Stepwise Redesign of an Antibody Fv Against Cmr5

The target is Cmr5, the CRISPR type III-B/RAMP module-associated protein from Gammaproteobacteria; the sequence shown may be one domain of it.

Target sequence: MAQLISQQRAAFALRHMEQALRHTPEKQRQIRTVANSIPAQIQRTGLGQTLAFALSKQGKSDGAGWTYLYELLQEWLCQEQQIYRGGTLMASLCQGDIRHYQQAQAEALALLVWVRKFARAMLESSASKERG

Starting binder, an antibody Fv with heavy chain (HC) and light chain (LC): VH: QVQLVQSGAEVKKPGSSVKVSCKASGYNFLIYAINWVRQAPGQGLEWMGWIFPLFDVAYYNPKFKGRVTITADKSTSTAYMELSSLRSEDTAVYYCARRDFRIERVYWGQGTTVTVSS VL: DIVMTQSPDSLAVSLGERATINCRSSQSLLDVYGDYELEWYQQKPGQPPKLLIYKASSRASGVPDRFSGSGSGTDFTLTISSLQAEDVAVYYCFHLGWKLNTFGGGTKVEIK

Here is the predicted structure of the unmutated complex.
């Protein structure tokens, strides 16, 4: 049975959020926080600046969520959808043309709808479970 | 508590189809995958496919290409695996399973024996 | 498609001795987060499989210390450091992919 791209986005997002459950409650909270904010940040400042910000957080104590979402987007855009076909996502964005950039941004936002929904449904929140 | 309860044993003739059910309870059925695994007598484990129930999205082991269909009924929290064009080598125990990544555990159904004989 | 090949097909080991089971994949099992998505399952007759090891080397809850997993890339090993009578079973490696999953062929472990 042929499956729609929207269904494939949901399945991909589900698997990645299921795998996020393997992490500590703190890392899950960071992933959830970034998943909630990243679509608006892309809409406000664009995909390129958002991904550069995510890379700037690599290795930092508050950067685990940003790193998780960067790698998730790289897998989807470069490996699964092949909008970019070589190198890293950030390098590809910097070297690519406006058509591929616009396609990548639209696709990232479409995927992140599902990532946000599953993060909210599945991952540890900062308010209730940590204190309880 | 998570439970997966499967339908009962089946005896089938070659060329027919079988549909095994797996009723889930104790968790949010819609947003967690159900896997199907089979094991022929004296043989190894064989992964058949998985389904994401919310959208009826399934992925299949290519070995079963065209013969297996995995579906879900959201209203009854039940997953189904249908295997068509049955052969004697499809005689096996069929399991549904849910992998719980939070506690690194797998919940298995009790298994459904399907016997294909003339 | 990833092919998982186990060796040996069967293994006889004296009680208290080390058992070593190998699993080779046709492709690297490294995911984008830097984890190897290789699992080990134990199956005793008449029972469904039990998860022993996840992410190549992490023990699942309740699994005795004598079980350990190792390896990277395409080559992985399950080690039982001191075989007990209750460890007689068939052991399977398993690749957990986001679309497709694959069991190895299994290794039967018996007491010599």
């Amino acid at each position: 049975m042929a499956q729609l791209i929207s269904q494939q986005r949901a399945a991909f997002a589900l698997r990645h959020m299921e795998q996020a459950l393997r992490h500590t409650p703190e890392k899950q909270r960071q992933i959830r926080t970034v998943a909630n904010s990243i679509p608006a940040q892309i809409q406000r400042t664009g995909l390129g600046q958002t991904l550069a910000f995510a890379l700037s957080k690599q290795g930092k104590s508050d950067g685990a969520g940003w790193t998780y979402l960067y790698e998730l987007l790289q897998e989807w855009l470069c490996q699964e959808q092949q909008i970019y076909r070589g190198g890293t996502l950030m390098a590809s964005l910097c070297q690519g043309d406006i058509r591929h950039y616009q396609q990548a941004q639209a696709e990232a936002l479409a995927l992140l709808v599902w990532v946000r929904k599953f993060a909210r449904a599945m991952l540890e929140s900062s308010a209730s479970k940590e204190r309880g | 508590q998570v439970q997966l309860v499967q339908s009962g044993a089946e005896v089938k003739k070659p060329g027919s189809s079988v549909k095994v059910s797996c009723k889930a309870s104790g968790y949010n059925f819609l947003i967690y995958a159900i896997n199907w695994v089979r094991q022929a007598p004296g043989q190894g484990l064989e992964w058949m496919g998985w389904i994401f129930p919310l959208f009826d999205v399934a992925y299949y082991n290519p070995k079963f290409k065209g013969r297996v269909t995995i579906t879900a009924d959201k209203s009854t929290s039940t997953a189904y695996m249908e295997l068509s064009s049955l052969r004697s080598e499809d005689t096996a125990v069929y399991y549904c399973a849910r992998r719980d990544f939070r506690i690194e555990r797998v919940y298995w159904g009790q298994g459904t024996t399907v016997t294909v004989s003339s | 498609d990833i092919v998982m090949t186990q060796s040996p097909d069967s293994l006889a080991v004296s009680l208290g001795e080390r058992a070593t089971i190998n699993c080779r994949s046709s492709q690297s099992l490294l995911d984008v987060y830097g984890d190897y998505e290789l699992e080990w399952y134990q199956q005793k007759p008449g029972q469904p499989p039990k998860l022993l090891i996840y992410k190549a080397s992490s023990r699942a809850s309740g699994v005795p210390d004598r079980f350990s997993g190792s390896g990277s890339g395409t080559d992985f090993t399950l080690t039982i450091s001191s075989l007990q009578a209750e460890d007689v079973a068939v052991y399977y490696c398993f690749h957990l992919g986001w679309k497709l999953n694959t069991f190895g062929g299994g290794t039967k472990v018996e007491i010599k």

Structures and outcomes alike are computed here, not measured, so experiments could show something different. Residues are numbered sequentially along each chain.

The first candidate, like every later one, is built on the baseline, meaning the best design so far. Carrying LC D31W, the binder is predicted to bind about as well as the baseline, which stays as it was. D31 sits in CDR-L1 and comes only marginally near the target's Q19. W31 packs against target H16 and Q19, and LC V32 and W98 pick up contacts with target Y68 and H16. In exchange, LC Y33 gives up its hydrogen bond to target H16, and V32 leaves target E75. The large aromatic ring probably gains surface that its neighbors lose.

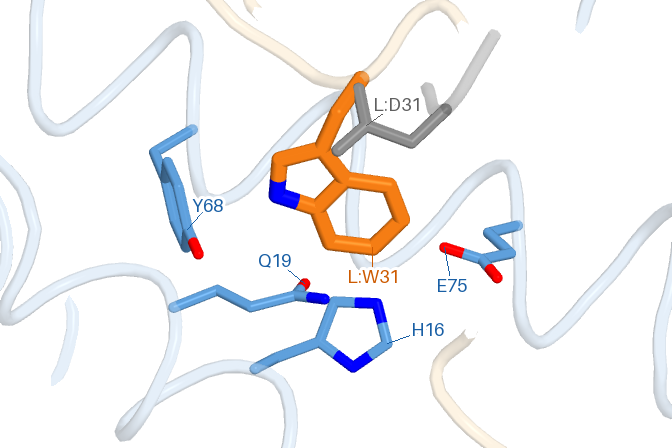
LC D31W beside target residues H16, Q19, Y68 and E75, with the old side chain in gray, the new one in orange and the target in blue. Only one of the repeated predictions is pictured each time, with dashes for its possible hydrogen bonds; a bond that most other predictions lack is treated as absent in the text.

Swapping in HC F52R, HC Y59T and LC Y33N together is predicted to leave the binder far weaker, so the baseline is kept. In CDR-H2, F52 packs on target L14 and F118, while R52 keeps only L14. Y59, also in CDR-H2, lies near target Q3, Q8 and A11, and T59 has no steady contact. In CDR-L1, Y33 hydrogen-bonds to target H16 and packs on H16, Y68 and E71, whereas N33 keeps only Y68. The salt bridge from LC K99 to target E80 also goes. All three replacements are smaller or more polar than the aromatic rings they replace, which plausibly costs packing, but their separate shares cannot be told apart.

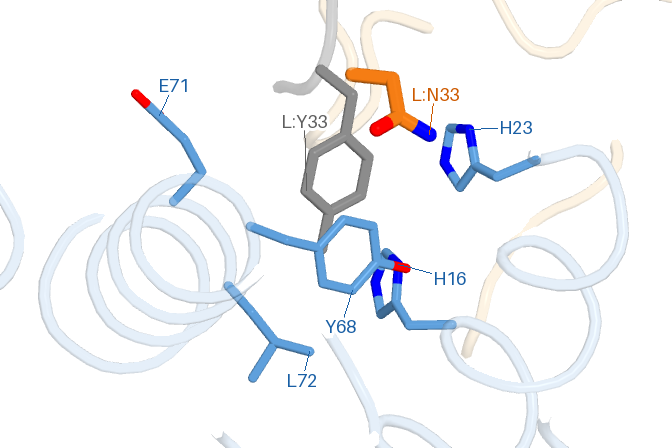
LC Y33N beside target residues H16, H23, Y68, E71 and L72.

For HC F101I with LC Y33F, the predicted binding outlook is strongly negative, and the baseline remains in place. F101, in CDR-H3, packs on target E18 and R22; Y33 makes the CDR-L1 contacts just described. The model does not settle on a reliable bound arrangement for this candidate, so there are no new contacts to read. Isoleucine lacks an aromatic ring and phenylalanine lacks the tyrosine hydroxyl, and either change could matter. The pair does not show which one does.

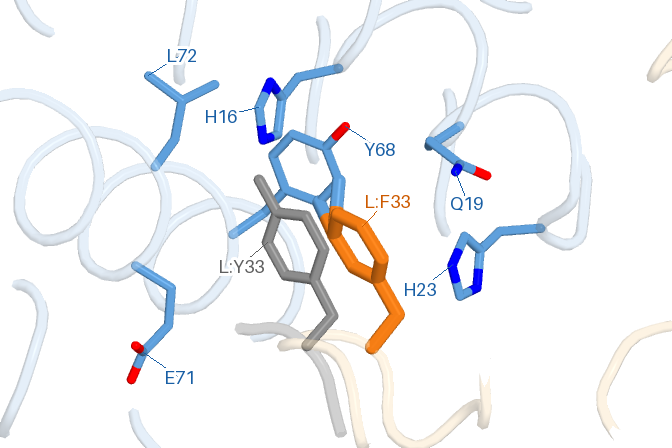
LC Y33F beside target residues H16, Q19, H23, Y68, E71 and L72.

Carrying HC I31V and HC F101I, the binder is predicted to bind far worse than the baseline, which is unchanged. I31, in CDR-H1, lies at the fringe of target L14 and E18, and valine is only slightly smaller. F101 is again the CDR-H3 ring against target E18 and R22. Once more the prediction gives no dependable placement of the binder. Loss of the ring at 101 is a reasonable suspect, though this candidate does not isolate it.

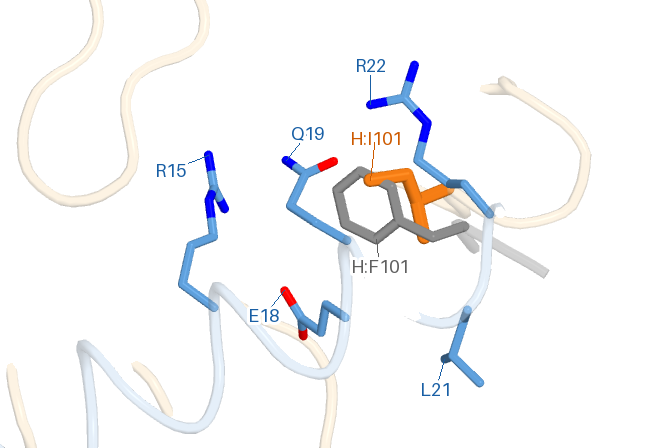
HC F101I beside target residues R15, E18, Q19, L21 and R22.

Swapping in HC W50E, LC Y33M and LC K55Q is predicted to leave the binder about equally good, and the baseline is retained. The whole binder shifts on the target. In CDR-H2, W50 grazes target A11 and R15, while E50 forms a salt bridge with R15, as opposite charges can. In CDR-L1, M33 packs on target H23, K27, I31, A64 and Y68, and its backbone hydrogen-bonds to K27. In CDR-L2, K55 packs on target R22, while the Q55 side chain hydrogen-bonds to the backbone of R22. One set of contacts seems to stand in for another.

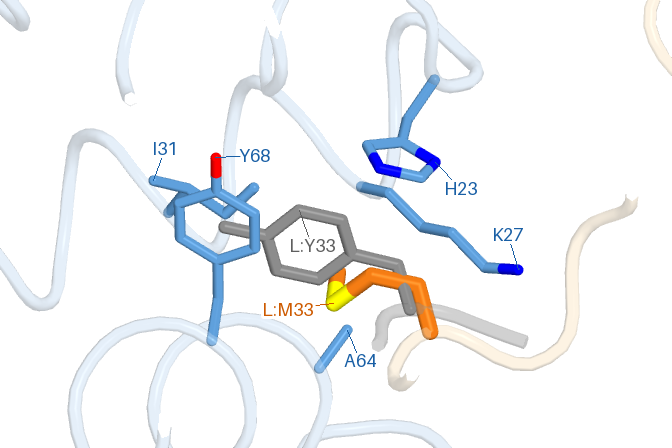
LC Y33M beside target residues H23, K27, I31, A64 and Y68, with the old binder laid onto the new pose.

For HC A33Y, HC F52Y and HC L54F, the predicted binding outlook is negative, and the baseline stands. A33, in CDR-H1, sits close to target E18 with little contact. Y33 does much more: its side chain hydrogen-bonds to the backbone of target A11 and R15 and packs on L14, R15 and E18. In CDR-H2, Y52 keeps target L14 but loses F118, and residue 54 touches nothing steadily before or after. LC N101 gains a hydrogen bond to target R15. The added hydroxyl at 52 may suit a greasy contact less well, but the contacts as a whole do not account for the result.

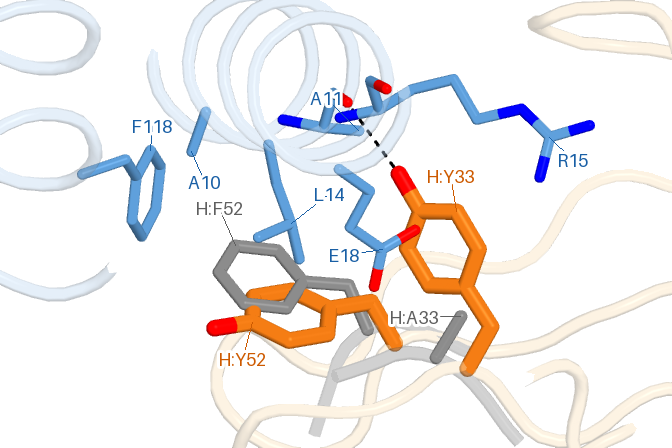
HC A33Y and HC F52Y beside target residues A10, A11, L14, R15, E18 and F118.

Carrying HC F101G and LC L96E, the binder is predicted to bind worse than the baseline, which does not change. In CDR-H3, G101 has no side chain to pack and only skirts target L21 and R22. In CDR-L3, L96 is a marginal neighbor of target R15, Q19 and R22, while E96 forms salt bridges with both arginines and a backbone hydrogen bond to Q19. LC Y33 moves off target H16 toward H23 and K27. New charge pairs apparently do not make up for what is lost elsewhere, probably including the ring at 101.

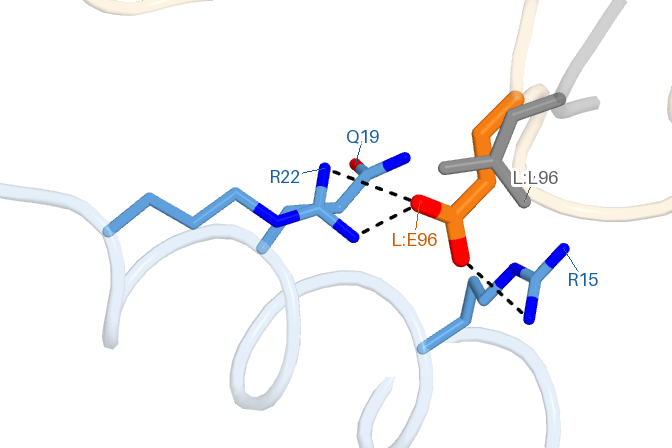
LC L96E beside target residues R15, Q19 and R22.

Swapping in HC V57T is predicted to leave the binder about equally good, and the baseline is not replaced. V57 sits in CDR-H2 and packs on target Q7, and T57 does the same. The two side chains are similar in size and shape, which probably explains why so little changes.

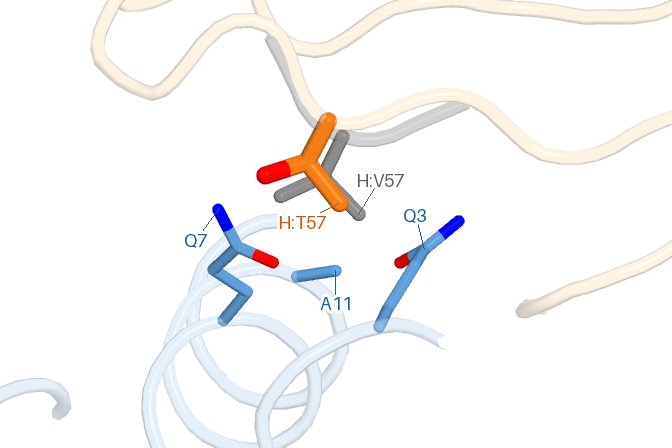
HC V57T beside target residues Q3, Q7 and A11.

For HC E104Q, the predicted binding outlook is positive: the candidate ranks better than the baseline and becomes the new one, so Q104 is carried forward. E104, in CDR-H3, forms a salt bridge with target R22. Q104 has no charge and packs on R22 instead. HC F101 also reaches target L21, and LC Y54 packs on R22. Giving up a salt bridge would not usually be expected to help, and these modest gains do not fully explain why it does here.

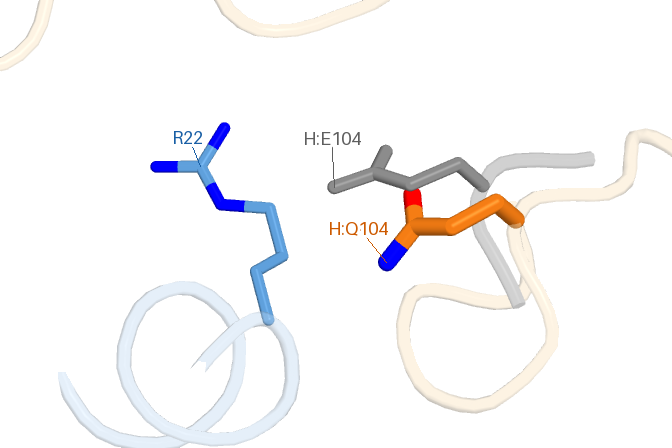
HC E104Q beside target residue R22.

Carrying HC R102W and LC K55Y, the binder is predicted to bind far worse than the baseline, which keeps its place. R102, in CDR-H3, packs on target L21, and its side chain hydrogen-bonds to the backbone of M122. K55, in CDR-L2, packs on target R22. With both replaced by aromatic residues, no trustworthy bound structure emerges. A bulky ring may be a poor stand-in for a long polar chain at 102, but the effect of K55Y is not separated.

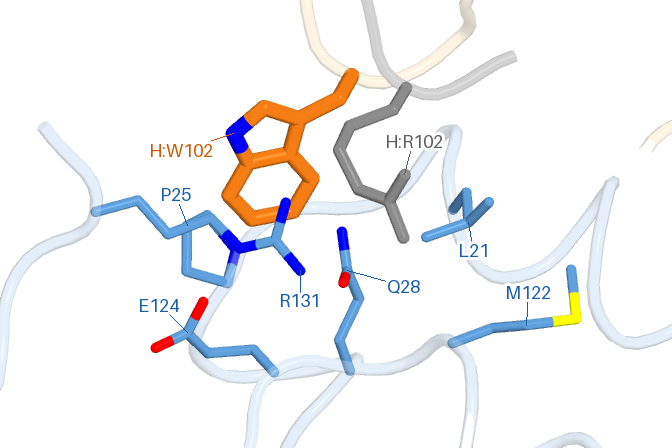
HC R102W beside target residues L21, P25, Q28, M122, E124 and R131.

Swapping in HC F101V is predicted to leave the binder far weaker, and the baseline is kept. This replacement comes alone, so the result belongs to position 101. F101 packs on target E18, L21 and R22; V101 keeps E18 and L21 but loses R22. Around it, HC F52 leaves target A10 and F118, and HC Q104 leaves R22, while HC F55 gains F118. Valine is smaller and has no ring, so it likely covers too little of this surface.

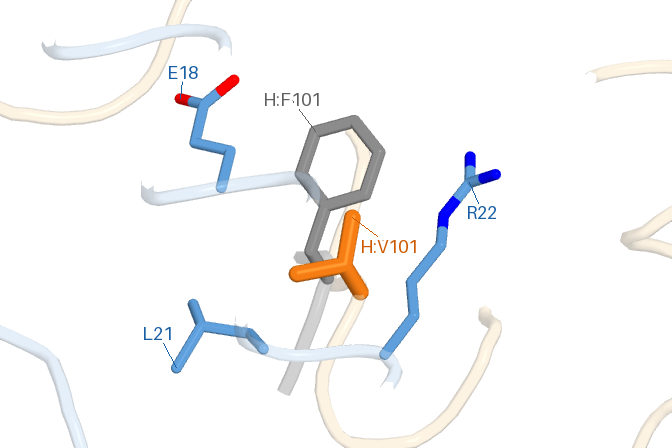
HC F101V beside target residues E18, L21 and R22.

For HC F55W with LC K99N, the predicted binding outlook is strongly positive: the candidate ranks far better and becomes the baseline, carrying both replacements forward. F55, in CDR-H2, packs on target Q7, A10 and W114, with a backbone hydrogen bond to Q7. W55 packs on target K117 and F118 instead. In CDR-L3, K99 forms a salt bridge with target E80, and N99 makes no steady contact. Nearby, HC F52 gains target M122, V57 trades Q7 for W114, and Y59 takes up Q7, while Q104 loses R22. The large ring at 55 may favor the greasy surface around F118, but the two replacements are not tested apart.

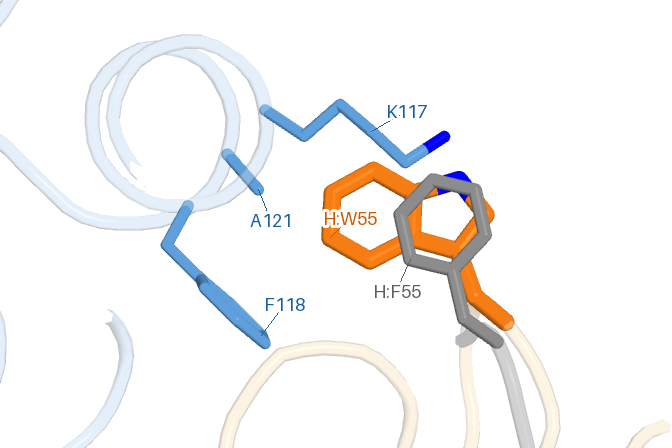
HC F55W beside target residues K117, F118 and A121, with the old binder laid onto the new pose.

Carrying HC Y59R and LC G97N, the binder is predicted to bind far worse than the baseline, which remains. Y59, in CDR-H2, packs on target Q3, Q7, Q8 and A11. G97, in CDR-L3, makes a backbone hydrogen bond to target R15. The model cannot place this candidate with any certainty. Arginine puts a charge where an aromatic ring was packing on uncharged residues, a likely mismatch, although G97N may contribute as well.

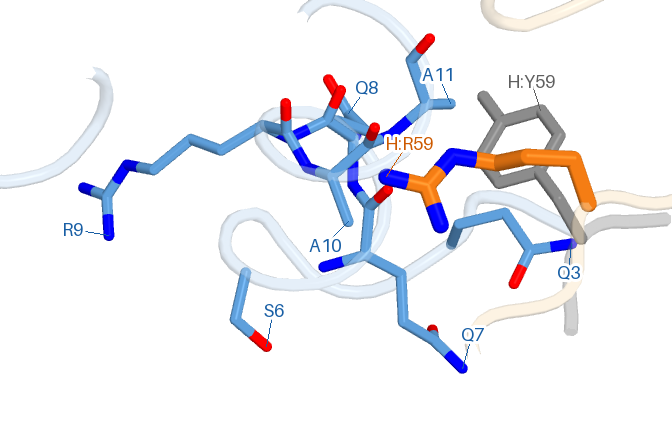
HC Y59R beside target residues Q3, S6, Q7, Q8, R9, A10 and A11, with the variant laid onto the earlier design's pose.

Swapping in HC W55F, HC Q104E and LC Y36N is predicted to leave the binder stronger, and all three replacements enter the new baseline. The first two restore residues of the starting design. F55 now packs on target W114, K117, F118 and A121, more than W55 reaches. E104 again forms a salt bridge with target R22, as its charge allows. Residue 36, in CDR-L1, has no steady target contact as tyrosine or as asparagine. The broader contacts at 55 may help, but no single replacement can be credited.

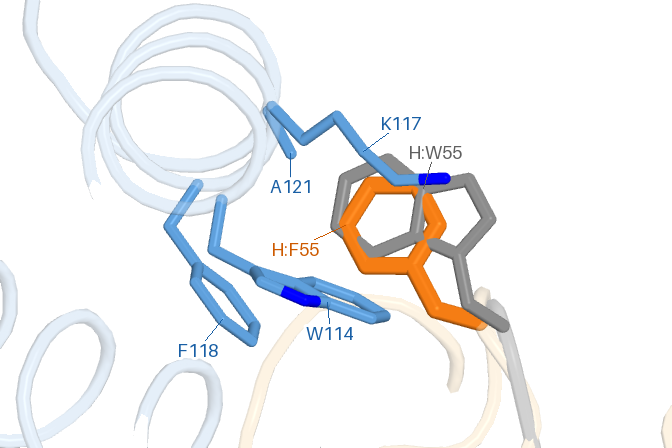
HC W55F beside target residues W114, K117, F118 and A121.

For LC Y33S with LC G97D, the predicted binding outlook is neutral: the candidate ranks about level with the baseline, which holds. Y33 packs on target H16, Y68 and E71 and hydrogen-bonds to H16 and to the backbone of Y68; S33 does none of this. D97 loses the backbone hydrogen bond to target R15 and only hovers near it. HC F101 also leaves target L21, and LC E37 loses a hydrogen bond to Q19. With so much given up, the contacts do not explain why the prediction barely moves.

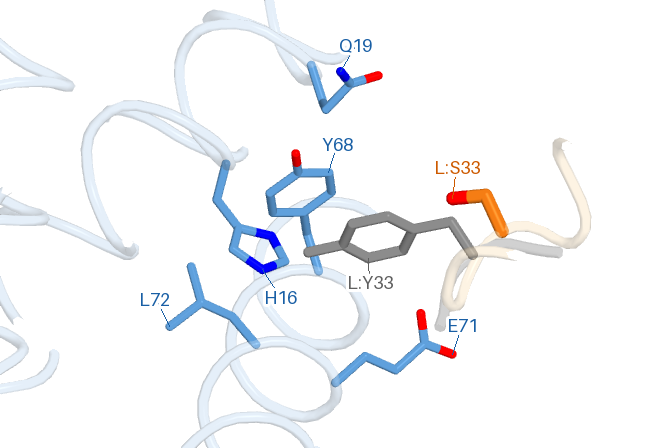
LC Y33S beside target residues H16, Q19, Y68, E71 and L72.

Carrying HC G26I and HC A33D, the binder is predicted to bind far worse than the baseline, which stands. G26, in CDR-H1, has no steady target contact, and A33, in the same loop, lies just beside target L14 and E18. The predicted complex is too uncertain to interpret. An aspartate at 33 would bring negative charge toward E18, which is probably unfavorable, but G26I may matter too.

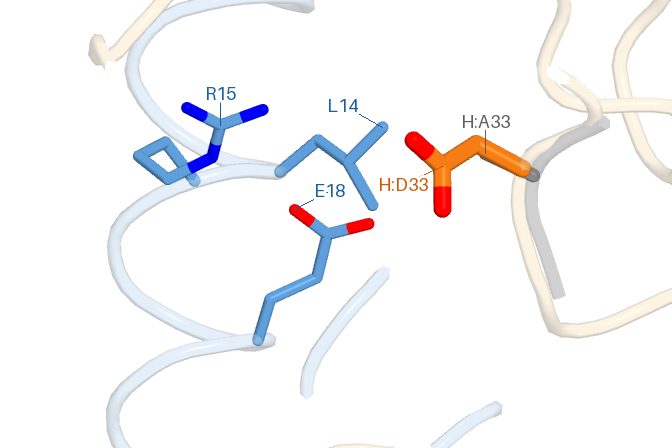
HC A33D beside target residues L14, R15 and E18, with the variant laid onto the earlier design's pose.

The best design overall is therefore the candidate with HC W55F, HC Q104E and LC Y36N, and it is predicted to bind far better than the starting design. Because HC 55 and 104 return to their original residues, it differs from the start only by LC Y36N and LC K99N.

Final design: VH: QVQLVQSGAEVKKPGSSVKVSCKASGYNFLIYAINWVRQAPGQGLEWMGWIFPLFDVAYYNPKFKGRVTITADKSTSTAYMELSSLRSEDTAVYYCARRDFRIERVYWGQGTTVTVSS VL: DIVMTQSPDSLAVSLGERATINCRSSQSLLDVYGDNELEWYQQKPGQPPKLLIYKASSRASGVPDRFSGSGSGTDFTLTISSLQAEDVAVYYCFHLGWNLNTFGGGTKVEIK

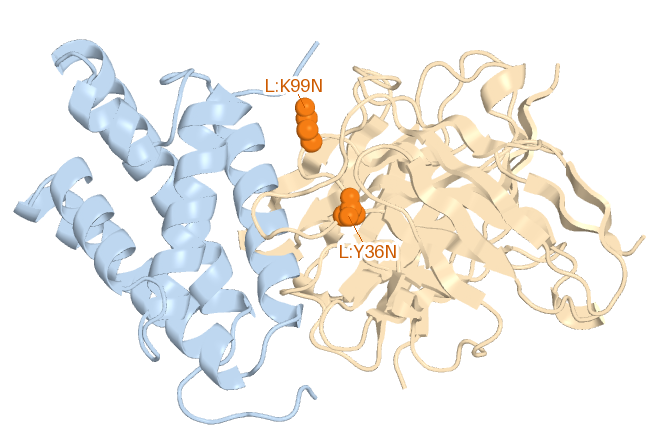
The whole final complex, with the target in pale blue, the binder in pale orange and the side chains that differ from the start as orange spheres.

What this target wants from a binder, as far as the predictions go, is a heavy chain that lays aromatic side chains on its helices. HC F101 is the clearest case: it packs on target E18, L21 and R22, valine alone is predicted to be far worse, and isoleucine and glycine appear only in losing combinations. HC 55 favors a large aromatic residue against target W114, K117, F118 and A121; both tryptophan and phenylalanine occur in improved designs, though always with other changes. HC F52, against L14, F118 and M122, and HC Y59, against Q3, Q7, Q8 and A11, also look best left aromatic and, at 52, without added polarity, but every test there is a combination.

Polar and charged contacts need more caution. HC R102 packs on target L21, hydrogen-bonds to the backbone of M122 and pairs with E124, so a long, positively charged chain seems suitable. At HC 104, facing target R22, both glutamate and glutamine appear in improved designs. New salt bridges to target R15 and R22 from LC E96 do not rescue a candidate that also lacks F101, and losing the one from LC K99 to target E80 accompanies a large predicted gain.

Other positions are more forgiving. HC V57 accepts threonine and LC D31 accepts tryptophan, each tested alone. LC Y33 makes many contacts, yet methionine and serine both appear in candidates that hold level, so its contacts alone are a poor guide to its value. The predictions favor keeping HC A33 small, avoiding aspartate there in particular, and not trading the aromatic residues of CDR-H2 and CDR-H3 for small or charged ones. Why LC Y36N and K99N accompany such a gain without touching the target remains unexplained.